Researcher: The target is the CRISPR-associated protein Cas5 from Sphingomonas: MLGRRVQFRLLVSGALACFPRPEFSDALVSYDIITPIAALGLIERIHWKPAIRWRIRMIHLLAPVRTIDLVGPRGVMRALEAPCWALDIGFELTLRAGPRDSIDAHESMFLRKARRLDPESGYLGLLELPATLKLVSVHTSLDSAFDGPAQLDLGWLPFERVPKDPRRFRYFRAQAVDGVVTLPRQGEGVFS

The starting design is a 64-residue minibinder: SIKKTMKFFEEVLKAQIPVSKDTVNRLADWIIKYFESIGASEEIMKELKKEIKEVKKEQKRRRQ

What is the site like?

Modeller: It includes a target strand from Thr67 to Val71, hydrophobic loop residues such as Ala15, Leu16, Pro119 and Pro130, and the acidic Glu81, Glu120 and Glu128. All the complexes are modelled, so structures and binding outcomes are predictions rather than measurements.

Researcher: Any binding penalty from p.Val12Leu, in the binder's first helix?

Modeller: Val12 has no assignable contacts, because the starting design cannot be placed reliably. No penalty is predicted; it's a large bonus, and this variant becomes the running best. Leu12 only grazes the target's Leu16, Leu70, Val71, Gly72 and Met77. Leucine reaches further and favors helices more than valine, which may help seat the binder.

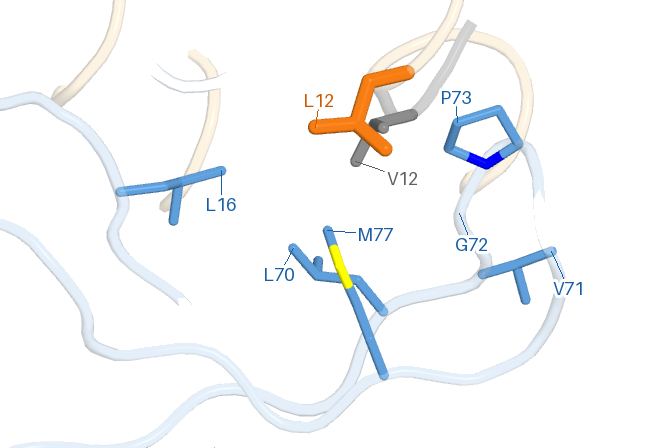
The p.Val12Leu mutation, with the old side chain gray, the new one orange, and target Leu16, Leu70, Val71, Gly72, Pro73 and Met77 blue. These views use one predicted model apiece and draw its polar contacts as dashes; the description keeps to bonds found in a majority of the models.

Researcher: Val19, in a binder loop, brushes the target's Val71. Could p.Val19Gln give the binder a tighter hold?

Modeller: Yes, a much tighter predicted hold, so it is carried forward. Gln19 rests against Val71, probably because its longer side chain spans a gap that valine could not.

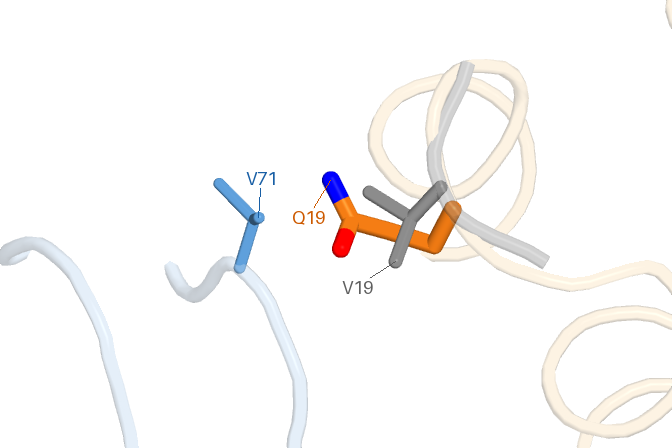
The p.Val19Gln mutation beside target Val71.

Researcher: The binder's Gln16, in the first helix, lies against target Leu70 and Val71 and hydrogen-bonds to the Val71 backbone. Does the binder bind better with p.Gln16Ile?

Modeller: No, far worse in the prediction, and Gln16 stays. The variant has no dependable placement. Isoleucine's side chain cannot hydrogen-bond, so an anchor to the target's strand is probably lost.

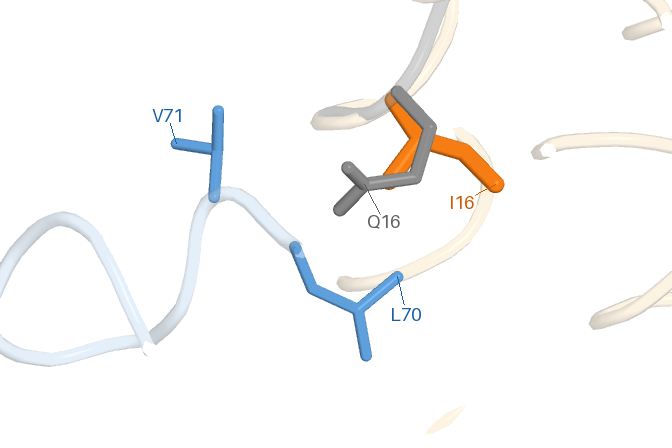
The p.Gln16Ile variant laid onto the earlier design's pose, with target Leu70 and Val71.

Researcher: Thr5, early in that binder helix, hydrogen-bonds to target Glu120 and sits against both it and Pro130. Would the p.Thr5His variant outcompete the running best?

Modeller: No, it is expected to lose by a wide margin. Yet His5 keeps those interactions, and the binder's Tyr34 and Ile38 gain packing against Glu120. The contacts don't explain this result.

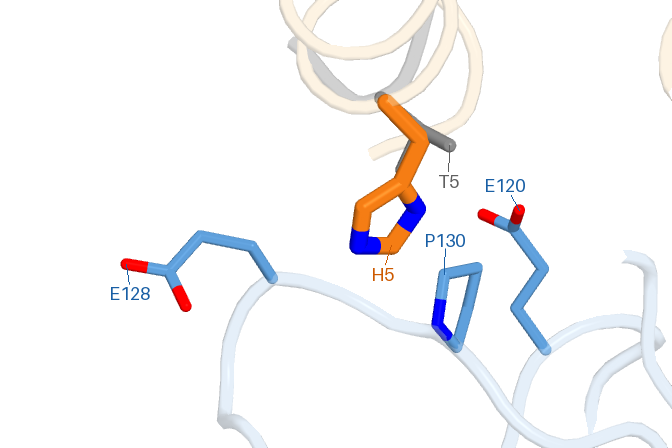
The p.Thr5His mutation with target Glu120, Glu128 and Pro130.

Researcher: Any binding penalty from p.Thr5Pro, replacing the same threonine next to target Glu120 and Pro130?

Modeller: Yes, a large predicted penalty, so Thr5 remains. Pro5 keeps only the Pro130 contact. Binder Phe8 picks up target Leu129, but binder Gln16 loses its packing with target Val71, and binder Tyr34 its hydrogen bond to Glu120. Proline may distort the helix, though histidine's poor showing suggests the position is particular about shape too.

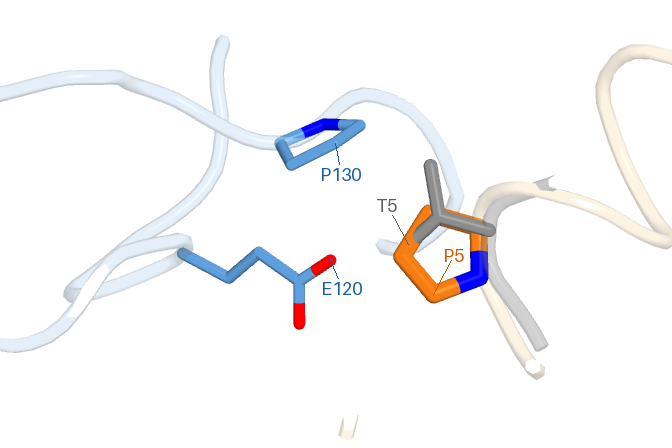
The p.Thr5Pro mutation with target Glu120 and Pro130.

Researcher: Ile2, at the start of the binder's first helix, hardly reaches target Glu120. Could p.Ile2Lys tighten the hold?

Modeller: No, the modelled hold is looser, and Ile2 is kept. Lys2 also just skims Glu120, although binder Phe8 gains contact with target Leu129. No salt bridge appears despite the opposite charges, and the reason for the decline is unclear.

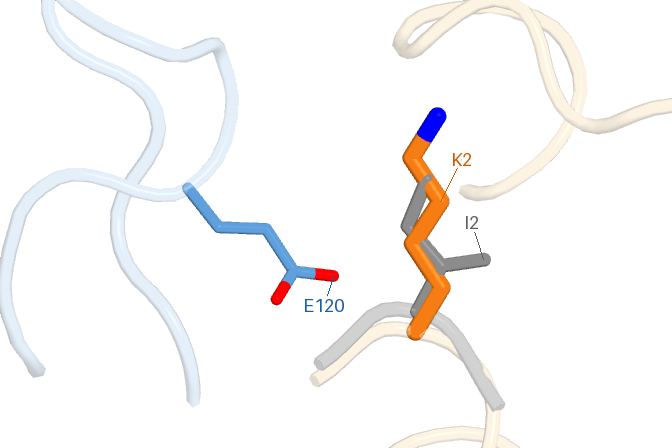
The p.Ile2Lys mutation near target Glu120.

Researcher: Arg26, in the binder's second helix, hydrogen-bonds to the target's Thr67 backbone, leans on its Ile68 and forms a salt bridge with its Glu81. Is binding better with p.Arg26Trp?

Modeller: No, it is predicted to be far worse, so Arg26 stays. The binder can no longer be positioned with confidence. The bulky, uncharged indole probably fits poorly among arginine's polar partners.

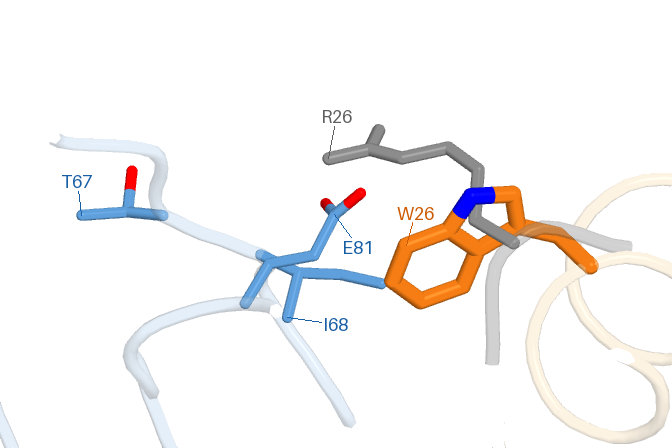
The p.Arg26Trp mutation with target Thr67, Ile68 and Glu81.

Researcher: Back to binder Gln16, which touches target Leu70 and Val71 and bonds to the latter's backbone. Would the p.Gln16Phe variant outcompete the running best?

Modeller: No, it is predicted to lose heavily and is set aside. No trustworthy bound arrangement emerges. Both a branched and an aromatic hydrophobic residue fare badly here, suggesting that nonpolar surface cannot replace glutamine's hydrogen bond.

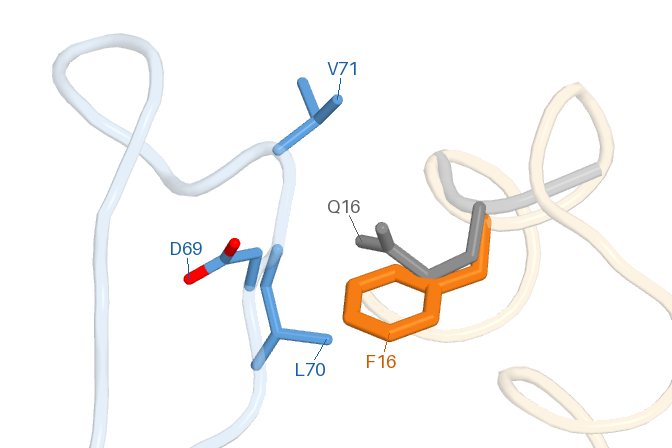
The p.Gln16Phe variant superimposed on the earlier design's pose, with target Asp69, Leu70 and Val71.

Researcher: Phe9, in the binder's first helix, rests on target Pro130. Any binding penalty from p.Phe9Gln?

Modeller: Yes, a steep computed penalty, and Phe9 is retained. The variant's position on the target is uncertain. A polar amide is presumably a poor substitute for a broad aromatic ring against this hydrophobic patch.

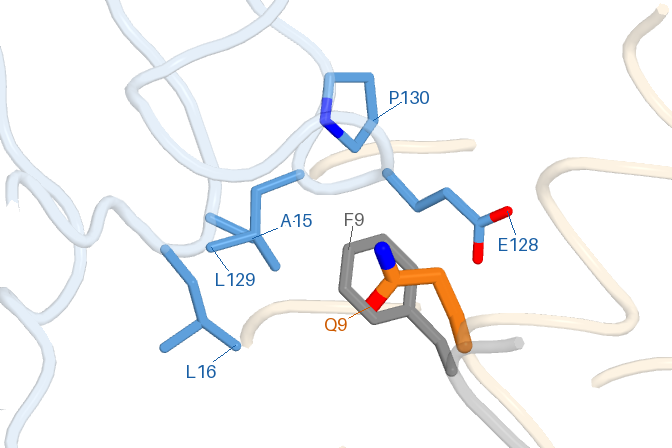
The p.Phe9Gln mutation with target Ala15, Leu16, Glu128, Leu129 and Pro130.

Researcher: Ala15, further along that binder helix, makes glancing contact with target Val71. Could p.Ala15Glu give a tighter hold?

Modeller: No, a looser one is predicted, so alanine stays. Glu15 still only brushes Val71. Meanwhile binder Phe8 and Gln16 lose their packing with target Pro73 and Val71 respectively, and binder Tyr34 loses its hydrogen bond to target Glu120. A charge without a partner may nudge the whole binder out of position.

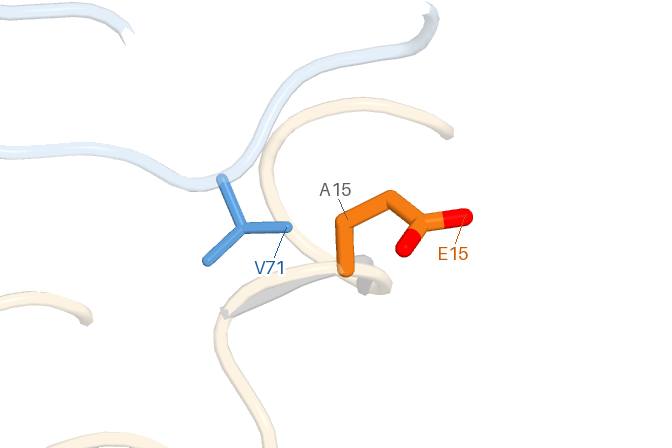
The p.Ala15Glu mutation beside target Val71.

Researcher: Leu27, in the binder's second helix, nestles against target Leu16. Does the binder bind better with p.Leu27Tyr?

Modeller: No, far worse as modelled, and Leu27 is kept. There is no reliable complex to read contacts from. Tyrosine's larger ring and hydroxyl may not fit the hydrophobic space that leucine occupies.

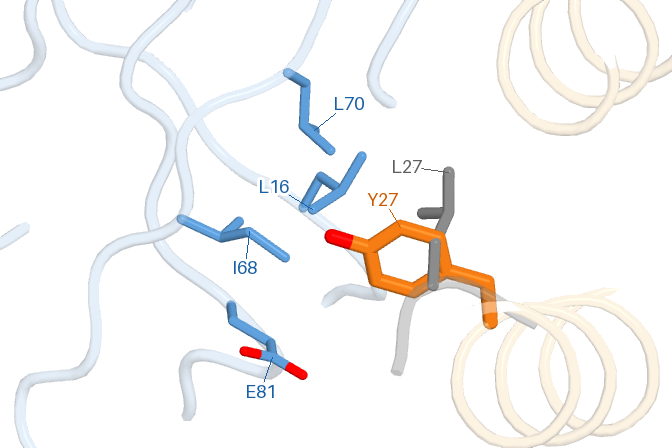
The p.Leu27Tyr mutation with target Leu16, Ile68, Leu70 and Glu81.

Researcher: Trp30, a turn along the same binder helix, hydrogen-bonds to target Glu81 and presses against it and Ala82. Would the p.Trp30Ile variant outcompete the running best?

Modeller: Yes, it is expected to win by a wide margin, and it becomes the running best. Ile30 gives up the hydrogen bond and contacts the target's Ala15, Leu16 and Glu81, while binder Phe9 comes off target Pro130. The smaller side chain probably lets the helix settle against the hydrophobic loop, outweighing those losses.

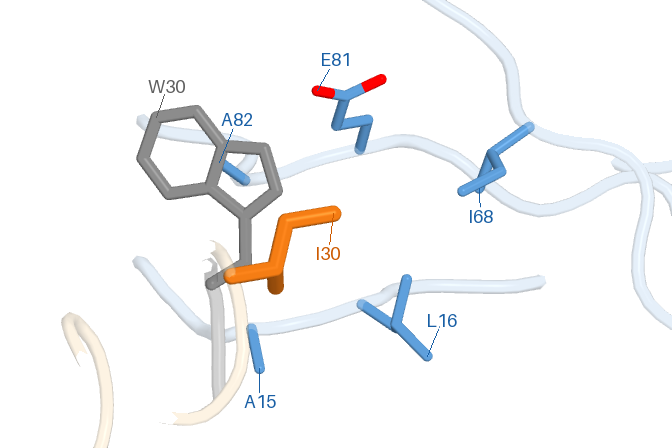
The p.Trp30Ile mutation with target Ala15, Leu16, Ile68, Glu81 and Ala82.

Researcher: Binder Arg26 still engages the target's Thr67 backbone, Ile68 and Glu81. Any binding penalty from p.Arg26Phe?

Modeller: Yes, a penalty is predicted, so arginine remains. Phe26 merely grazes Ile68, although binder Phe8 gains contact with target Leu129. Losing both polar interactions, along with most of the packing at this position, is the likely cost.

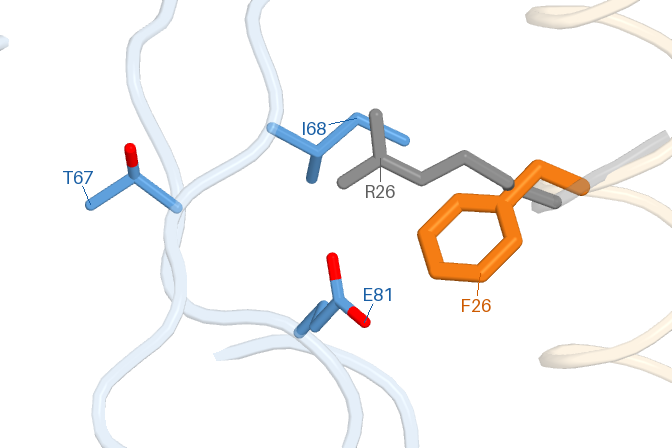
The p.Arg26Phe mutation with target Thr67, Ile68 and Glu81.

Researcher: Ile38, in the binder's second helix, sits on target Pro119. Could p.Ile38Leu give a tighter hold?

Modeller: No, the predicted hold stays similar, and Ile38 is kept. Leu38 meets both Pro119 and target Glu120, and binder Tyr34 also gains packing against Glu120. Either hydrophobic isomer seems adequate, and the added contacts bring no clear benefit.

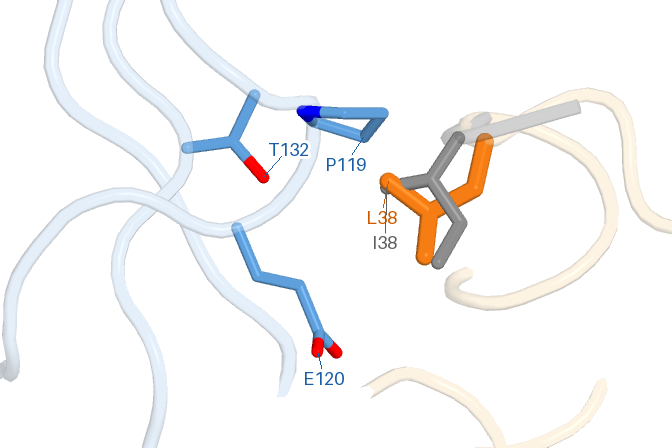
The p.Ile38Leu mutation with target Pro119, Glu120 and Thr132.

Researcher: Does the binder bind better with p.Arg26His, replacing the arginine that links target Thr67, Ile68 and Glu81?

Modeller: No, about the same by prediction, so the running best stands. His26 lacks the bond to Thr67, but lies against Ile68 and Glu81 and hydrogen-bonds to the latter. Set beside tryptophan and phenylalanine, this suggests that a polar link to Glu81 without excess bulk matters more than arginine itself.

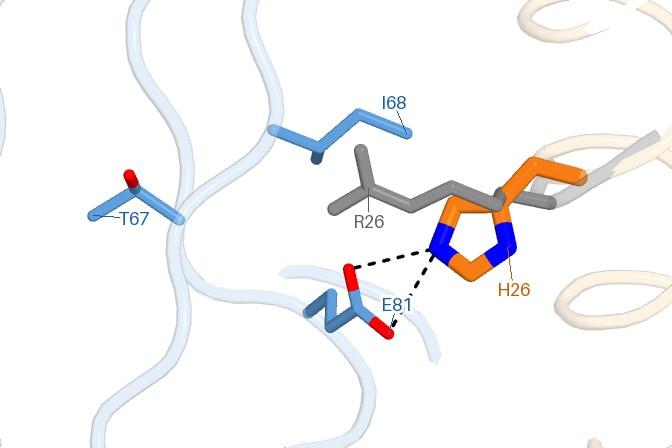
The p.Arg26His mutation with target Thr67, Ile68 and Glu81.

Researcher: Which design comes out best overall?

Modeller: The one combining p.Val12Leu, p.Val19Gln and p.Trp30Ile. It is predicted to bind far better than the start, with a confidently modelled interface. Its sequence is: SIKKTMKFFEELLKAQIPQSKDTVNRLADIIIKYFESIGASEEIMKELKKEIKEVKKEQKRRRQ

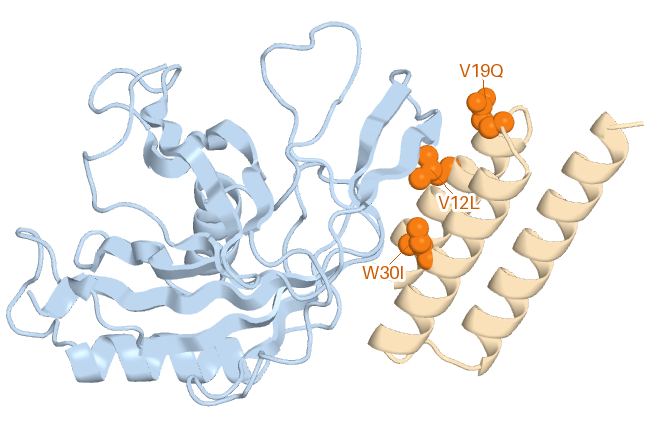
The whole final complex, with the target pale blue, the binder pale orange, and side chains that differ from the start as orange spheres.

Researcher: So what does this target want from a binder?

Modeller: The predictions favor well-fitted hydrophobic side chains flanked by polar anchors. On the binder's first helix, that means Thr5 bonding to target Glu120, Phe9 against target Ala15, and Gln16 bonding to the target's Val71 backbone. Leucine is preferred to valine at position 12, and in the binder's loop, glutamine at 19 has the reach to meet Val71.

On the second helix, they favor arginine or histidine at 26 to engage target Glu81, leucine at 27 and isoleucine at 30 near target Leu16, and isoleucine or leucine at 38 against target Pro119. Binder Phe8 contacts target Pro73 and Glu128, and binder Tyr34 contacts target Gly14, Ala15 and Glu120, though no variant tests either aromatic.

They disfavor hydrophobic replacements at binder positions 16 and 26, large rings at 27 and 30, histidine or proline at 5, glutamine at 9, and lysine at 2 or glutamate at 15, where the added charge makes no salt bridge to the target.